Q: The starting design is a nanobody against an HTH hxlR-type domain-containing protein from Streptomyces.

Target: MTSKRAKDLNVCGVTAAIAVIDGKWKTSLLWLLESGPHRPAELRRRLPGLSEKVLTQALREMEADGLVHREVHDVLPLKTVYSLTSFGRELSEALAPLSDWGHRRLDRLAAS

Nanobody: EVQLVESGGGLVQAGGSLRLSCVASGITISKRAMAWYRQPPGNERDWVATIRRGITEYADSVKGRFTVSRDNAKNTLYLQMNSLEPEDTATYYCWDSKSQIWGQGTLVTVSS

The two are predicted to dock like this:
């Protein structure tokens, strides 16, 4: 990535972070995977409305961004488990203050 | 170096209660994301409950019956299990998100 944005130091870090959580489901998946390793079926049960196709695509993108690790256990039946990488856990921790701010915003909206 | 040691399992009649403990060493458990999983005989390990940043979450099958908590002074994670059913029979494991270490497990058998 050798774009003009490499020259704008005041937006590079935040823009880079937002790029890896873009989309409807990735922040929710980070939240769930903070809870521990999950099989795809478990993730779908905890996120109603998330289709298998959308989940697979999101997890693949998160894997490509270095946020999750995919592990396959046993030959048959194959058991695929996803967990956060160290880097994914760092991002999840970095999002905690933002989540706190977001909850305060929701509280303000409910009180209005 | 990091160890999680579960205890408190045993045989209990349906409708009964047990409290599991997970004593941690090599880490300080405060503010960490930690979880309980269980593995029923002949089945896969399933998520049960998570505690992180003051928020607790539970699998649908245990909501209202199980409570996760921690005692920071004793560096111990607890799982209070009430209204036990035979389907709760499993080896219960403690898990720490940051170290990604599992405990050795403690067996809970619920007889009808």
């Amino acid at each position: 990535m050798t774009s003009k944005r490499a020259k704008d130091l005041n937006v590079c870090g935040v823009t880079a972070a937002i790029a890896v959580i873009d989309g409807k489901w990735k922040t929710s998946l980070l939240w769930l995977l903070e809870s521990g390793p999950h099989r795809p079926a478990e993730l779908r049960r905890r996120l109603p409305g998330l289709s298998e196709k959308v989940l697979t695509q999101a997890l693949r993108e998160m894997e490509a961004d270095g946020l999750v690790h995919r592990e396959v256990h046993d030959v048959l039946p194959l058991k695929t488990v996803y967990s956060l990488t160290s880097f994914g856990r760092e991002l999840s921790e970095a999002l905690a203050p933002l989540s706190d701010w977001g909850h305060r915003r929701l509280d303000r909206l409910a009180a209005s | 170096e990091v160890q999680l040691v579960e205890s408190g399992g045993g045989l209990v009649q349906a409708g009964g209660s047990l409290r599991l403990s997970c004593v941690a060493s090599g880490i300080t458990i405060s503010k960490r994301a930690m979880a309980w999983y269980r593995q029923p005989p002949g089945n896969e390990r399933d998520w049960v409950a998570t505690i992180r940043r003051g928020i607790t979450e539970y699998a649908d099958s245990v909501k209202g019956r199980f409570t996760v908590s921690r005692d920071n002074a004793k560096n111990t994670l607890y799982l209070q299990m009430n209204s036990l059913e035979p389907e709760d029979t499993a080896t219960y494991y403690c898990w720490d998100s940051k170290s990604q270490i599992w405990g050795q497990g403690t067996l809970v058998t619920v007889s009808s």

How does it sit?

A: It has no reliably predicted placement. All structures and binding outcomes here are computed, not measured. Numbering is sequential along each chain, with no antibody scheme, and each step modifies the parent sequence, the best design so far.

Q: I'm considering ordering R52D, in CDR2. Should it bind better or worse?

A: Worse; predicted binding drops. The substitution reverses a charge, but neither version settles into a dependable pose, so contacts cannot explain why.

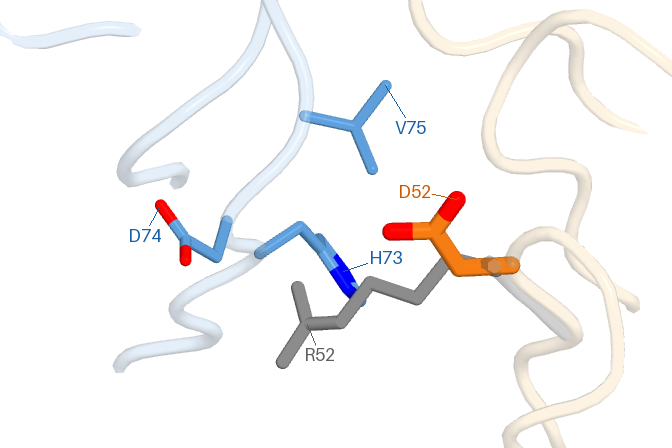
R52D near target His73, Asp74 and Val75 (blue), with the old side chain gray, the new one orange and the parent overlaid on the variant's pose. Only one of the repeated predictions is pictured each time, with dashes for its possible hydrogen bonds; the text follows the consensus of the predictions, so the two can differ.

Q: Might S97T, in CDR3, bind more poorly?

A: Yes, poorer binding is expected. Threonine keeps the hydroxyl and adds a methyl, but its partners are uncertain.

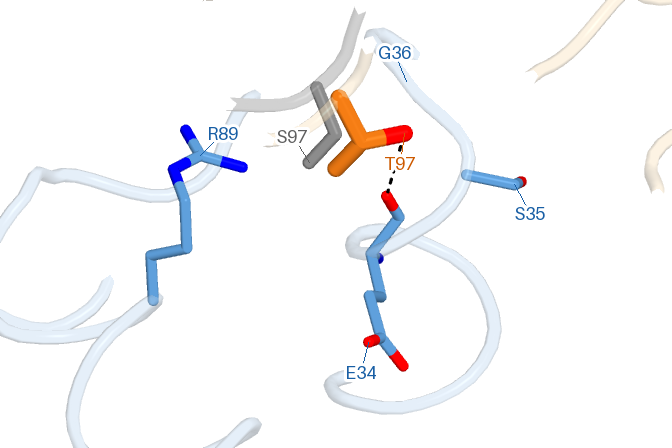
S97T beside target Glu34, Ser35, Gly36 and Arg89.

Q: Which way does K98R/Q100E shift affinity?

A: Downward, in the prediction. CDR3 exchanges one base for another and gains an acid. Placement remains unclear, and neither substitution can be blamed alone.

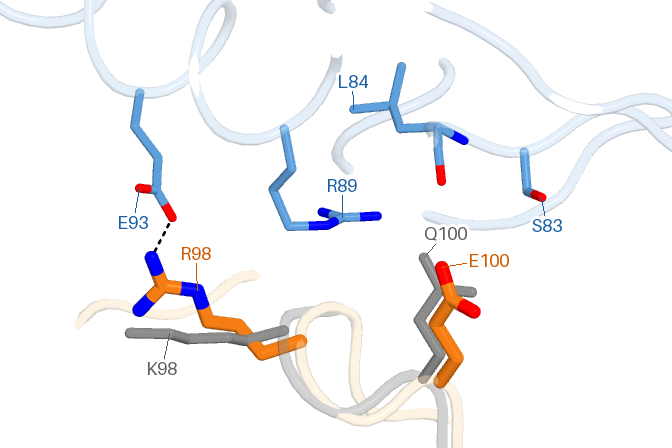
K98R/Q100E with target Ser83, Leu84, Arg89 and Glu93.

Q: Is R53L/K98Y a worse binder than the parent sequence?

A: Yes, it is modelled as worse. Two positive loop residues become more hydrophobic, with no trustworthy contacts to interpret.

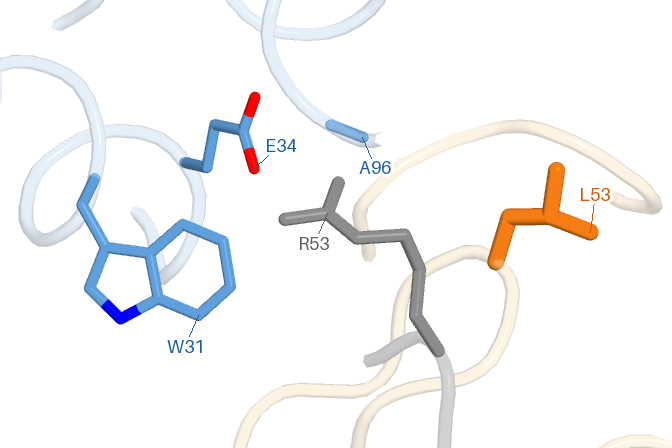
R53L near target Trp31, Glu34 and Ala96.

Q: Does T50L/R53V reduce affinity?

A: Yes, computed affinity decreases. Both CDR2 side chains lose their hydrogen-bonding groups, though the unresolved pose leaves the cause open.

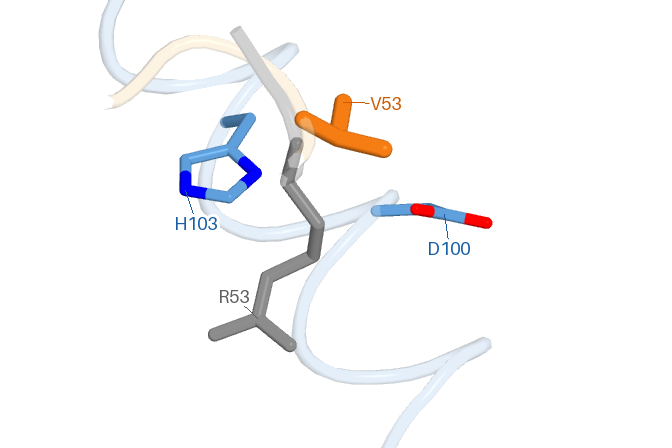
R53V near target Asp100 and His103, with the parent overlaid on the variant's pose.

Q: If I order R52L, should I expect better or worse binding?

A: Expect worse. Leucine is shorter than arginine and uncharged, and the nanobody still lacks a convincing placement.

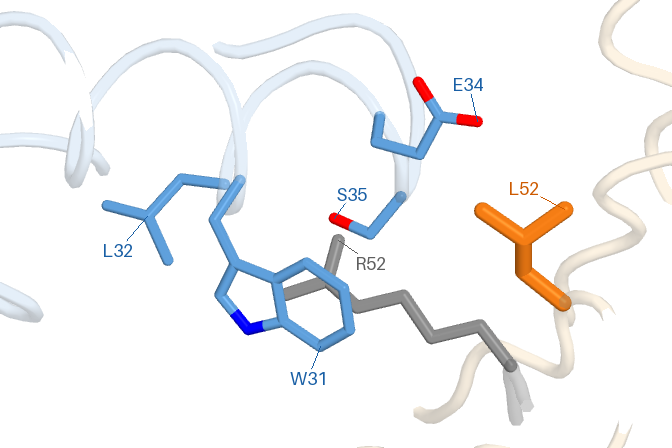
R52L with target Trp31, Leu32, Glu34 and Ser35.

Q: Might A35G, in CDR1, weaken binding?

A: Yes, weaker binding is predicted. Glycine removes a methyl and can loosen the backbone, but no reliable contacts support an explanation.

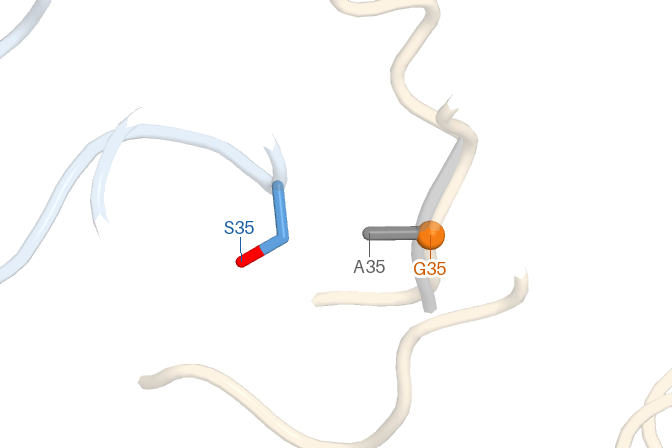
A35G beside target Ser35.

Q: In which direction does R52K move affinity?

A: Upward; predicted affinity rises, and this becomes the parent sequence. A well-defined pose emerges, with binder Lys52 lying against target Trp31 and Glu34 and hydrogen-bonding to Ser35 and the Trp31 backbone. Since aspartate and leucine both fare worse than arginine, this helix end may favor a positive hydrogen-bond donor, with lysine's smaller tip fitting best.

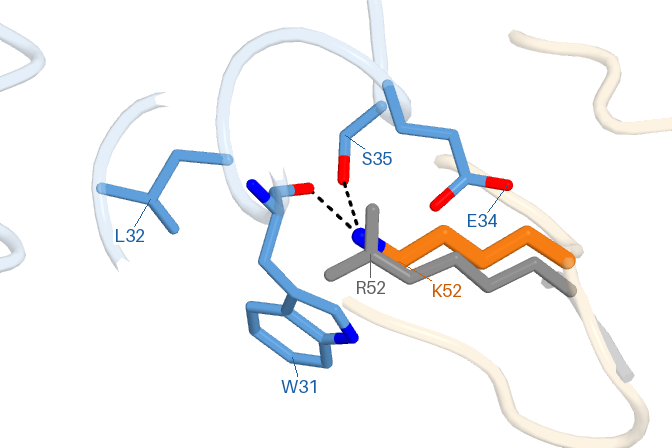
R52K with target Trp31, Leu32, Glu34 and Ser35.

Q: Is the binder worse after T50D/K98R?

A: No, it is predicted to bind better, and both substitutions carry forward. Binder Thr50 touches target Ser35 and hydrogen-bonds to its backbone; Asp50 still touches and bonds to that serine, adding a salt bridge to target Arg46. Binder Lys98 makes a backbone hydrogen bond to target Arg89, whereas Arg98 forms a salt bridge with target Glu93.

Elsewhere, binder Ala33 meets target Glu34, and target Ser35 gains contacts with binder Tyr37 and Trp95 while losing its bond to binder Glu57. The new charge pairs plausibly help, but their contributions cannot be separated.

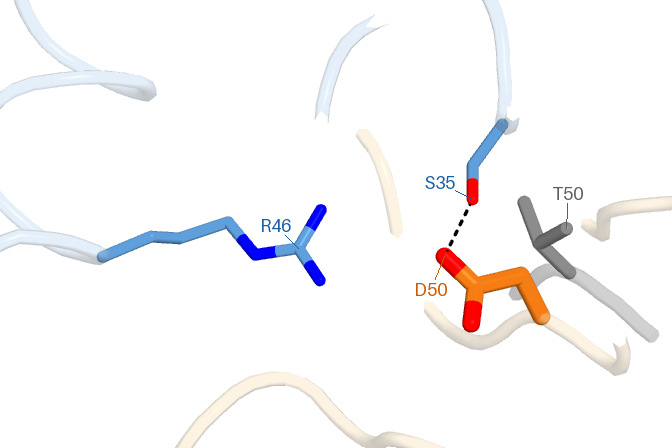
T50D with target Ser35 and Arg46.

Q: Does R53W lower affinity?

A: Yes, modelled affinity falls sharply. Binder Arg53 rests against target Trp31 and Ala96, forms a salt bridge with Glu34 and hydrogen-bonds to the Ser92 backbone. Tryptophan touches target Trp31, Glu34 and Ala96 but makes neither polar link, suggesting that bulk cannot replace them.

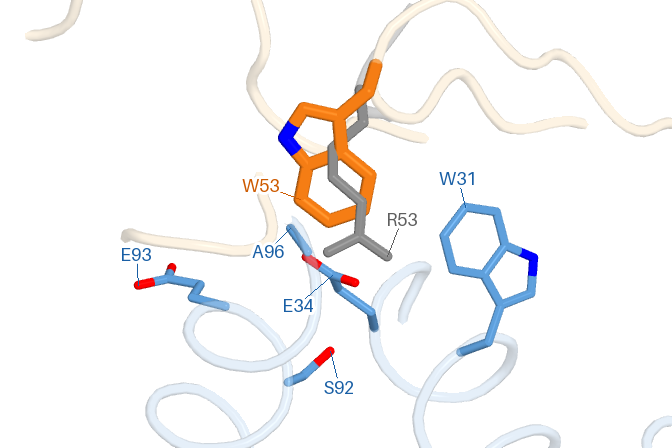
R53W among target Trp31, Glu34, Ser92, Glu93 and Ala96.

Q: I'm weighing S97D/R98Y. Better or worse than the parent sequence?

A: Worse; predicted binding drops. Binder Ser97 hydrogen-bonds to the backbone of target Glu34, while Asp97 simply touches that residue and pairs with target Arg89. Binder Tyr98 finds no lasting partner, giving up the bridge to target Glu93, and binder Tyr37 loses its packing against target Pro37. The new salt bridge apparently cannot offset these losses.

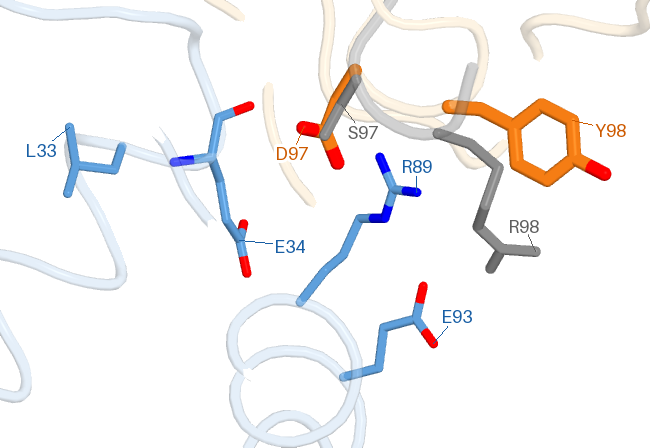
S97D/R98Y with target Leu33, Glu34, Arg89 and Glu93.

Q: Would D50Q be expected to bind more poorly?

A: Yes, far poorer binding is expected. Binder Asp50 engages target Ser35 and Arg46, but with glutamine the whole pose becomes uncertain. A neutral amide cannot form the salt bridge, which may be an important anchor.

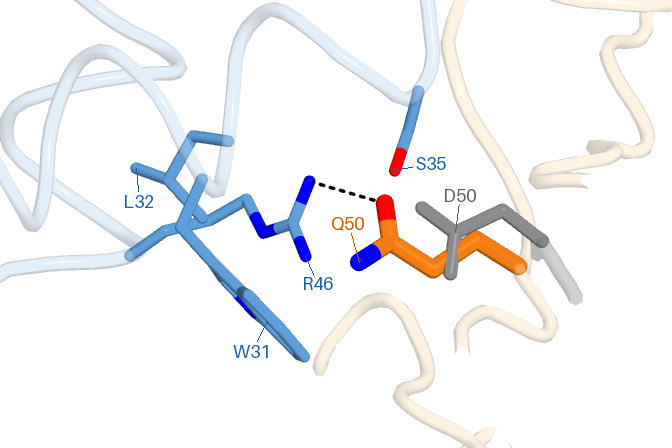
D50Q near target Trp31, Leu32, Ser35 and Arg46.

Q: Predict how W95Q, in CDR3, shifts affinity.

A: Steeply downward, by computation. Binder Trp95 covers target Ser35, Gly36 and Pro37, where a helix gives way to a loop. With glutamine no dependable pose remains, suggesting that this surface needs a broad ring against it.

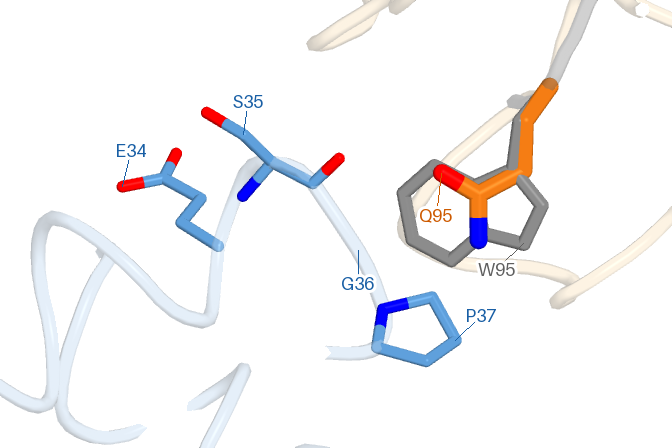
W95Q near target Glu34 through Pro37, with the variant overlaid on the parent's pose.

Q: Does D50E make a worse binder?

A: Yes, it is predicted to bind worse. Glutamate keeps aspartate's contacts with target Ser35 and Arg46, but binder Lys52 no longer rests against target Glu34. The extra methylene may disturb its neighbors, so length seems to matter alongside charge.

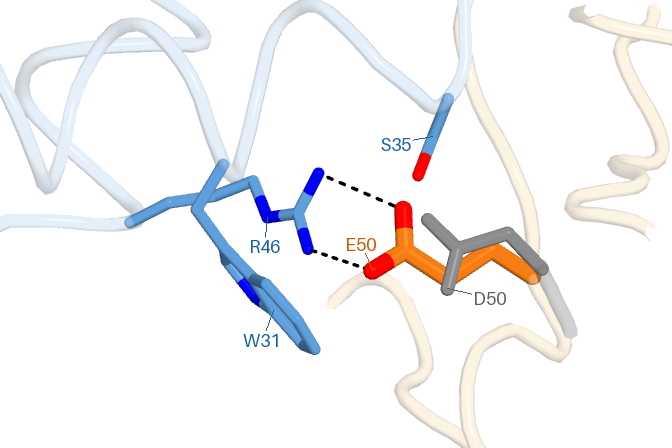
D50E with target Trp31, Ser35 and Arg46.

Q: Does W95Y reduce affinity?

A: No, computed affinity increases, and Tyr95 joins the parent sequence. The smaller ring keeps tryptophan's contact with target Gly36 and Pro37 but leaves Ser35. Binder Ser97 now nestles against that serine, while binder Tyr37 loses its hydrogen bond to the serine's backbone. Tyrosine may preserve the aromatic face that glutamine lacks while letting CDR3 fit more closely.

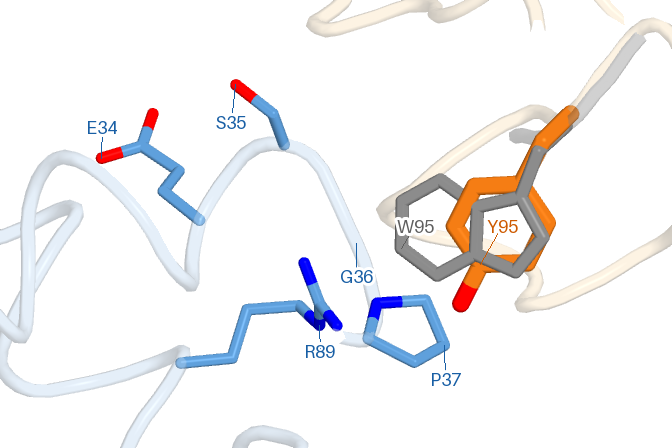
W95Y with target Glu34 through Pro37 and Arg89.

Q: Suppose I order S97N/R98K. Would binding be better or worse?

A: Worse, according to the prediction. Binder Asn97 keeps serine's hydrogen bond to the target Glu34 backbone but loses those to Arg89. Binder Lys98 only grazes target Arg89 and Glu93, without arginine's salt bridge. Target Ser35 gains contact with binder Ala35 but loses its bond to binder Lys52. Lysine's shorter reach may contribute, though either substitution could be responsible.

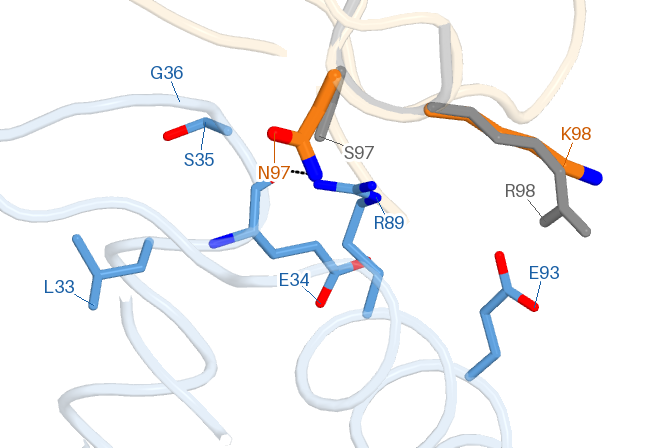
S97N/R98K with target Leu33 through Gly36, Arg89 and Glu93.

Q: Which design comes out best overall?

A: The one carrying T50D/R52K/W95Y/K98R, which has a confidently modelled interface and is predicted to bind far better than the start.

Its sequence: EVQLVESGGGLVQAGGSLRLSCVASGITISKRAMAWYRQPPGNERDWVADIKRGITEYADSVKGRFTVSRDNAKNTLYLQMNSLEPEDTATYYCYDSRSQIWGQGTLVTVSS

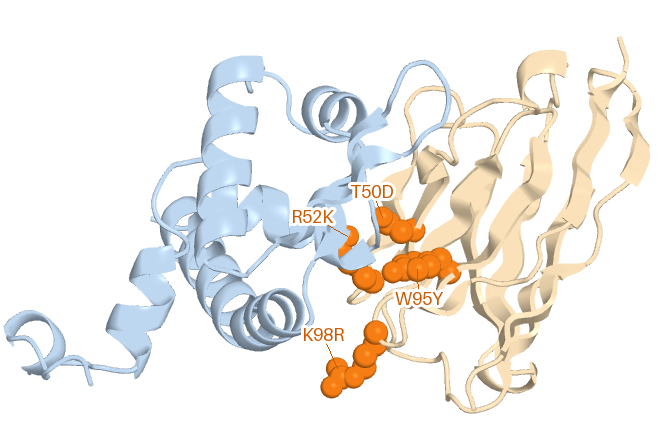
The final complex, with the target pale blue, the binder pale orange and side chains that differ from the start as orange spheres.

Q: What does this target want from a binder?

A: The predictions favor closely fitted charges around the target helix ending at Ser35. In the binder's CDR2, that means a short acid at 50 for target Arg46, lysine at 52 for target Ser35 and the Trp31 backbone, and arginine at 53 for target Glu34 and Ser92. In CDR3, they favor an aromatic at 95, preferably tyrosine, over target Gly36 and Pro37. They also support serine at 97 for target Glu34 and Arg89, and arginine at 98 for target Glu93, although that evidence comes mostly from paired substitutions.

Unchanged residues complete the modelled interface. Binder Ile55 and Glu57 meet target Trp31, while framework Tyr37, Glu44, Asp46, Trp47 and Trp102 line the target loop from Pro37 to Arg39.

The predictions argue against lengthening or neutralizing binder Asp50, trading the positive charges at 52 and 53 for hydrophobic side chains, or removing the ring at 95. Even at equal charge, side-chain length and shape appear to matter.